# Side-chain requirements of a minibinder against a bacterial FHA domain-containing protein

The target was a bacterial FHA domain-containing protein.

Target sequence: MSLTRCPNGHMFSTRKHGNLCPYCSISVEPAAAKGGDRKAAQQPETDDKTMPYLGETKGIHPVTGWLVCIEGPQLGQDYRIMAEKNFIGRSEEMHIRIIGDNTVSRRNHAVIVYDPKKRNFYLLPGDASGLAYHNNEAVYSPVELTSYDVIQLGHSKFIFIPLCGAHFEWEDSSG

Starting binder sequence: GLKPVENLIEEFLDLAEKYPNFRILIEPTIEQLLAYIAGYVYREKKKGKKLDKKKYNEFLDELYKEHKKTFEKIKKIAEKQ

In silico complex, binder last:
């Protein structure tokens, strides 16, 4: 499997496109060819290809999932969800900061929770006056999130994408 | 096994190239898929046991089935645009 990202963040197949990003035409230089920062990733395991190679992990530990903005001023922005409570609002103290949409409350418009014991996610109402919506239904009490659920806060809409759950958990959360 | 999962990732990438506005959904989905595989292998190796190929292939087959459904859902939505 041959996968990379260009400097603008576009993901593409190197088997299909070599080192030329099909979206922005920037050439991605192999890490091994530069020799300055990091060696190109090797296959340190056996030759039997029992595991895929993950080139760059980008420090996603300990991310539990993402919100991906699909409508609103932050279109195309992804937001990382951490374990336990993630408060959502415009303020810089929020775990998930929505910048650019003044219809999102400054503090605690909604809360996303990853429960590491149950390995599931909930959307909770915040304590601000604005409502949060889950698949077009107002959230008055905790609702469980499933993959690709739509969340709306103010004029912003997000797709929920879990990472942790039944199939994956970070080692440090064993309990 | 692993080859069907790798082929599905290529299908996701092809879909993103055909419908670039859906790249923002497809790329996190690919990251999820890769992280699930890497996480499985990491946890099995940390147990001090050699990777059980039968159980690994069963995991990969389940992972493929789940993500194939996601692929078809995104594809159907994208084709309506």

All structures and outcomes below were computed, and none was confirmed by experiment.

## The surfaces around target Met11 and Tyr148

The first candidate, L13Y, altered a leucine in binder helix 1 that lay against target Leu3, Met11, Phe12 and Ser13. Predicted affinity decreased sharply, and no reliable binding mode emerged. The site probably lacked room for a rigid aromatic ring.

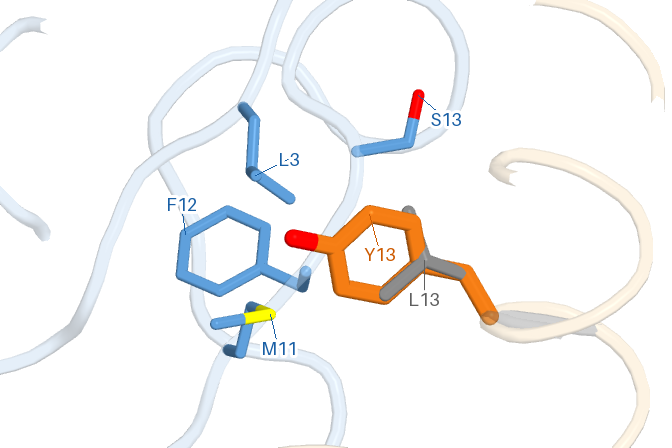
L13Y overlaid on the starting pose, with the old side chain gray, the new one orange, and target Leu3, Met11, Phe12 and Ser13 blue. Throughout, dashed lines are the polar contacts of just the one model drawn; some don't hold up in repeat predictions, and the text doesn't count them.

T29N replaced a threonine in binder helix 2 that hydrogen-bonded to target Tyr148. The calculation strongly disfavored it and left the binder's placement uncertain. Asparagine can also form hydrogen bonds, but its different reach and missing methyl group may have spoiled the fit.

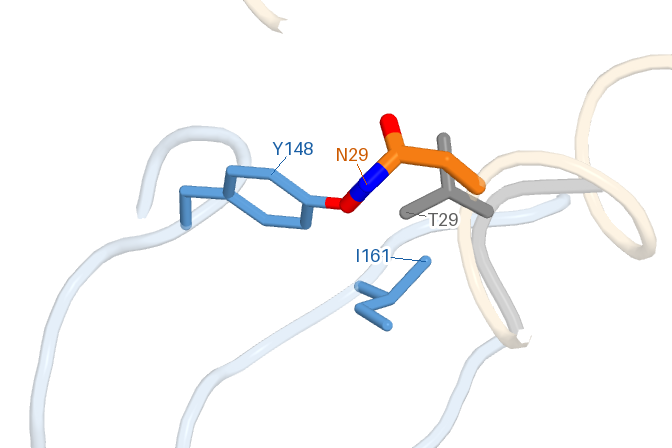
T29N beside target Tyr148 and Ile161.

E31I/T70A changed binder Glu31, which formed a salt bridge with target Arg5 and touched Met11, and binder Thr70, which rested on target Tyr148 from helix 3. Predicted binding was improved, and this candidate became the parent sequence for subsequent swaps. Ile31 contacted target Met11 and Trp66, Ala70 stayed against Tyr148, and binder Lys73 gained a hydrogen bond to that tyrosine's backbone. Hydrophobic packing may have outweighed the lost salt bridge, although neither swap was tested alone.

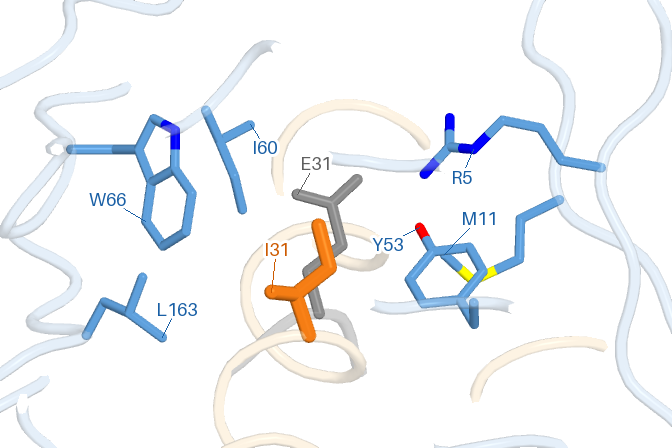
E31I among target Arg5, Met11, Ile60 and Trp66.

## The length of helix 2

L25I/Y36E/I77E replaced three binder residues: Leu25, seated on target Val68, Ile159 and Ile161; Tyr36, against target His167 and Phe168; and Ile77, on target Ile159. The candidate greatly underperformed in silico and yielded no dependable complex. Placing two carboxylates against largely nonpolar surfaces was plausibly costly, but the individual effects could not be separated.

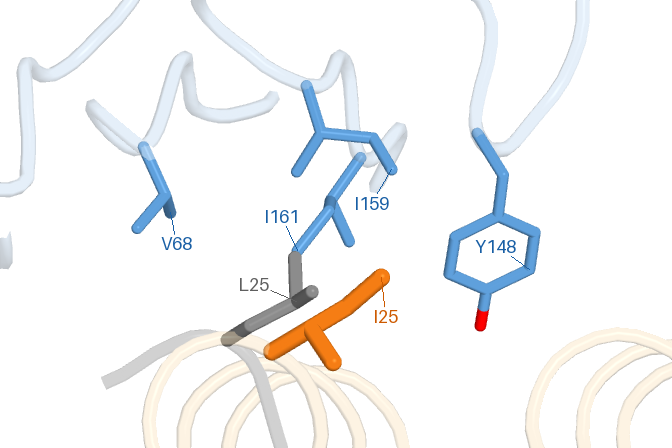
L25I near target Val68, Ile159 and Ile161.

Y36L/Y40Q removed two rings from the binder, that of Tyr36 on target His167 and Phe168, and that of Tyr40, which only grazed His167. Predicted binding was greatly reduced, with no trustworthy docked arrangement. Tyr36 had the more substantial contacts, making its loss the likelier cause.

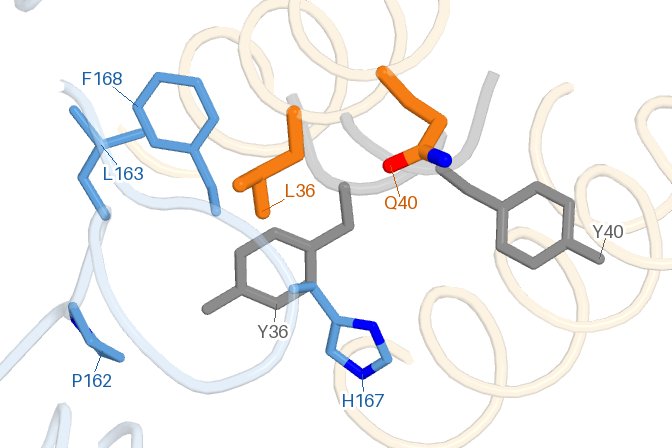
Y36L/Y40Q beside target Leu163, His167 and Phe168.

In E27Y, the affected binder glutamate had paired with target Arg5 and both touched Met11 and hydrogen-bonded to its backbone. Predicted affinity decreased. Tyr27 preserved the Met11 interactions and reached target His10, but this apparently did not repay the loss of the charge pairing.

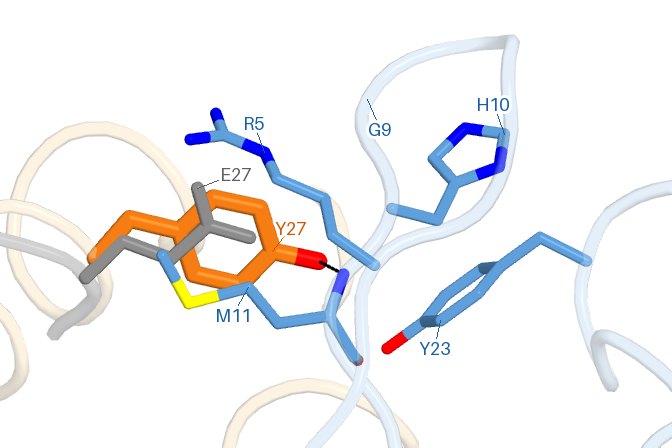
E27Y with target Arg5, His10 and Met11.

P20V/L25E altered binder Pro20, a loop residue at the fringe of target Tyr23, together with Leu25 on the target's Val68, Ile159 and Ile161 patch. The pair was predicted to be severely damaging, and the binder could not be placed reliably. Burying a charge among aliphatic side chains was a likely cause, although the loop may also have needed its proline.

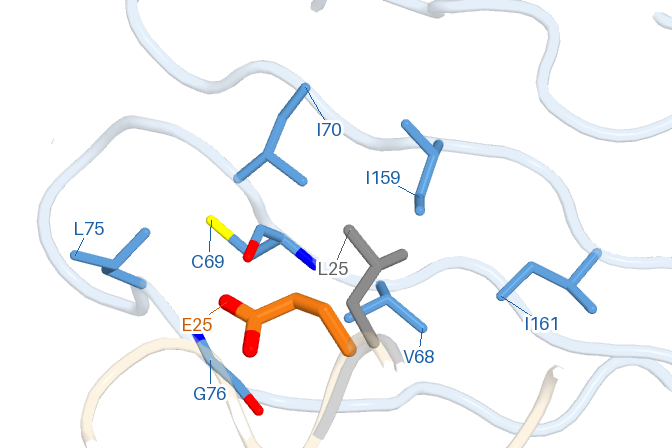
L25E facing target Val68, Ile159 and Ile161.

## The loop around target His167 and neighboring contacts

I31E/Y36F restored glutamate in place of binder Ile31, which touched target Met11 and Trp66, and removed the hydroxyl from binder Tyr36, next to target His167 and Phe168. The candidate underperformed the parent sequence by a wide margin in silico, and its binding mode was unresolved. Lost hydrophobic contact at position 31 may have contributed, but a role for the hydroxyl could not be excluded.

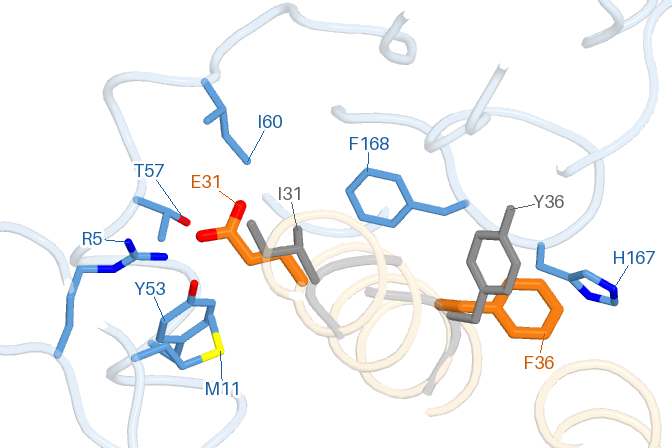
I31E/Y36F overlaid on the parent pose, with target Arg5, Met11, His167 and Phe168.

E66Y changed a glutamate in binder helix 3 that made only glancing contact with target His167. The calculation disfavored the swap. Tyr66 hydrogen-bonded to target Ser147, but binder Glu27 lost its salt bridge to target Arg5, and binder Tyr42 left target Asp172. These indirect losses may have outweighed the new bond.

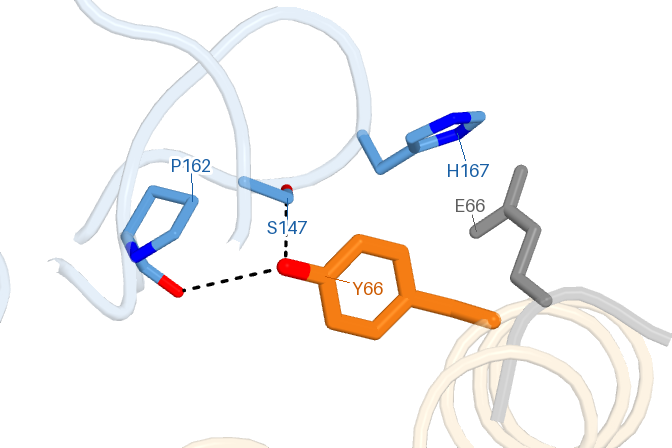
E66Y near target Ser147, Pro162 and His167.

Y36W enlarged the binder ring lying against target His167 and Phe168. Predicted affinity increased markedly, and the swap joined the parent sequence. Trp36 retained the His167 contact and hydrogen-bonded to the backbone of target Leu163, while binder Gln32 and Leu34 gained contacts with target Ile161 and Met51, respectively. The indole probably suited this loop because it combined a broad aromatic face with a well-placed hydrogen-bond donor.

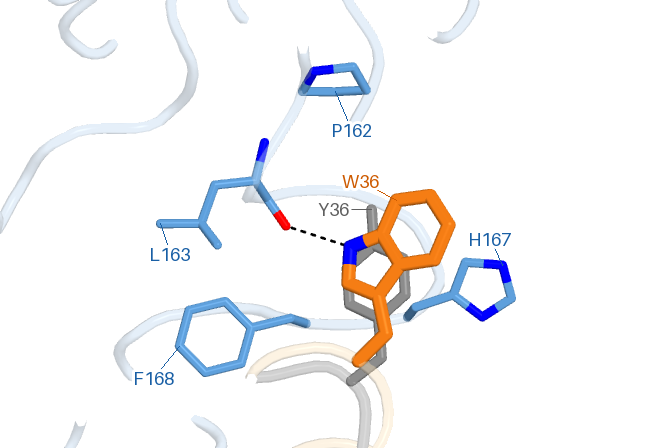
Y36W beside target Pro162, Leu163, His167 and Phe168.

I31E/R43K exchanged binder Ile31, then against target Met11, Ile60 and Trp66, and binder Arg43, which touched target His167 and bonded to its backbone. Predicted binding was reduced. Glu31 recovered the salt bridge with target Arg5 but lost Trp66, while Lys43 bonded to the backbone of target Ala166 and sat near target Arg119. Either poorer packing or repulsion between positive charges could have been responsible.

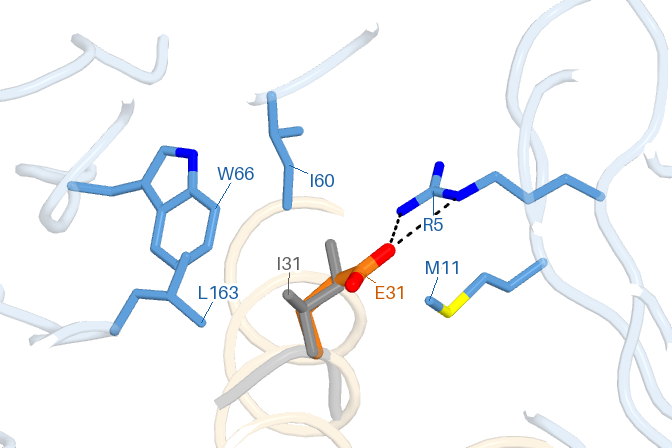
I31E among target Arg5, Met11, Ile60 and Trp66.

## The interface margins and the region around target Met51

A16W/I24L/I30V involved binder Ala16, whose backbone hydrogen-bonded to target Tyr23, and binder Ile24 and Ile30, which touched target Gly76 and Met11, respectively. It was strongly disfavored by the calculation, which found no convincing complex. Crowding by the much larger tryptophan was plausible, though the two conservative swaps may also have mattered.

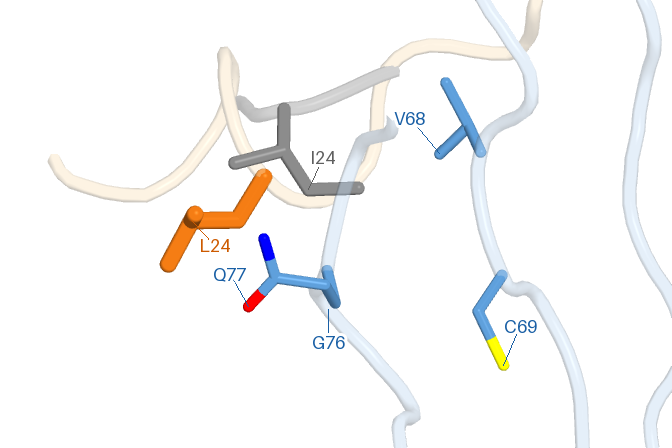
I24L overlaid on the parent pose, near target Val68 and Gly76.

A35M lengthened a binder alanine that rested on target Phe168. This candidate underperformed in silico. Met35 also reached target Thr57, Leu163 and Trp170, but binder Gln32 lost its contact with target Ile161. Accommodating the longer side chain may have shifted helix 2 unfavorably.

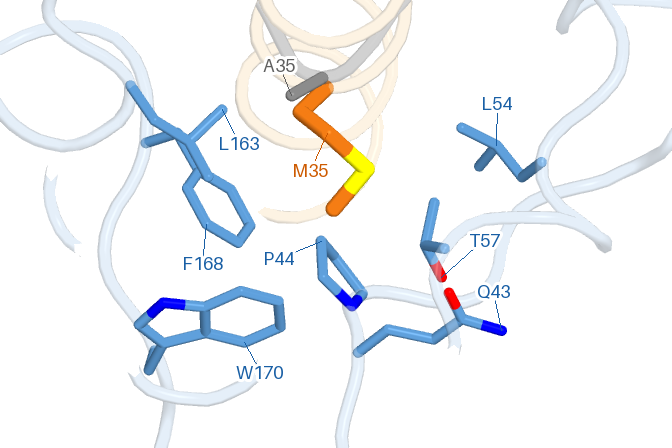
A35M among target Thr57, Leu163, Phe168 and Trp170.

L34F placed a ring where binder Leu34 met target Met51. Predicted affinity decreased. Phe34 lay against target Met1, Leu3 and Tyr53 instead, and binder Gln32 again parted from target Ile161, suggesting that added bulk disturbed the seating of the helix.

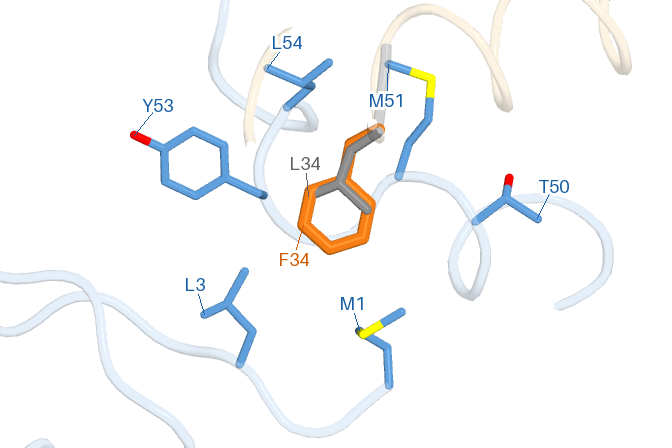
L34F with target Met1, Leu3, Met51 and Tyr53.

T29N/A38I/G39L changed binder Thr29, which bonded to and rested on target Tyr148, along with Ala38, which skimmed target Leu54, and Gly39, which skimmed target His167 and Phe168. The combination was predicted to be highly damaging and gave no credible bound structure. T29N alone had been similarly disfavored in the starting binder, so the effect of the two enlargements remained unknown.

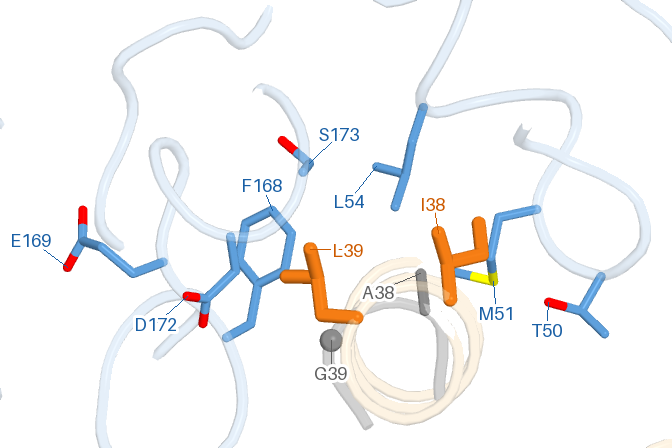
A38I/G39L overlaid on the parent pose, near target Met51, Leu54 and Phe168.

L2M/P28L/A35M altered binder Leu2, which had no persistent target contact, Pro28, on target Trp66, and Ala35, on target Phe168. The candidate outperformed the parent sequence in silico, and all three swaps were kept. Leu28 spanned target Trp66 and Asp78, and Met35 contacted target Met51, Leu163, Phe168 and Trp170. Binder Asn21 and Phe22 gained contact with target Leu75, although some interactions disappeared, including that of binder Ile31 with target Trp66. Because A35M alone had been disfavored, its companions evidently mattered. Removing a proline from helix 2 may have let the helix settle differently and accept the methionine.

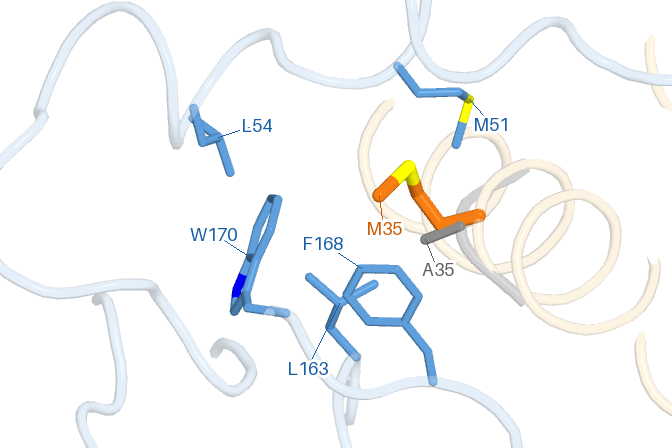
A35M among target Met51, Leu163, Phe168 and Trp170.

## The interface as a whole

The best design overall was L2M/P28L/E31I/A35M/Y36W/T70A, whose predicted binding was greatly improved over that of the starting binder.

Final binder sequence: GMKPVENLIEEFLDLAEKYPNFRILIELTIIQLLMWIAGYVYREKKKGKKLDKKKYNEFLDELYKEHKKAFEKIKKIAEKQ

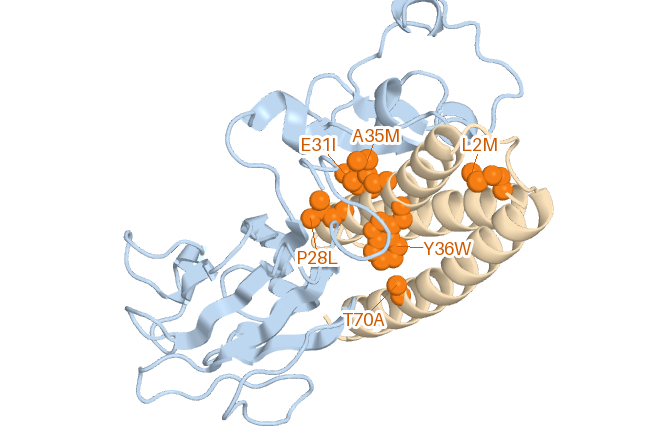
The final complex, with the target pale blue, the binder pale orange, and side chains that differ from the start shown as orange spheres.

The predictions favored an interface carried by a largely hydrophobic face of binder helix 2. The clearest preference was for tryptophan at position 36, lying against target His167 and bonding to the Leu163 backbone. Leu25 on the target's aliphatic patch, Leu28 on target Trp66 and Ile31 on target Met11 were supported only by combined swaps, and Met35 was favored only alongside L2M/P28L.

Around this core, the calculations preferred leucine to tyrosine at binder position 13, threonine to asparagine at 29, and glutamate to tyrosine at 27, although the final model lacked the Glu27 salt bridge. Polar contacts completed the modelled interface: binder Glu10, Asp14 and Glu17 faced target Arg15 and Lys16, while binder Gln32, Arg43 and Lys73 bonded to the target backbone.

The predictions argued against new aromatic rings at binder positions 13, 27, 34 and 66, and against combinations that put glutamate on hydrophobic surfaces or removed the ring at position 36. A larger side chain that made new contacts was often still disfavored when existing ones were lost.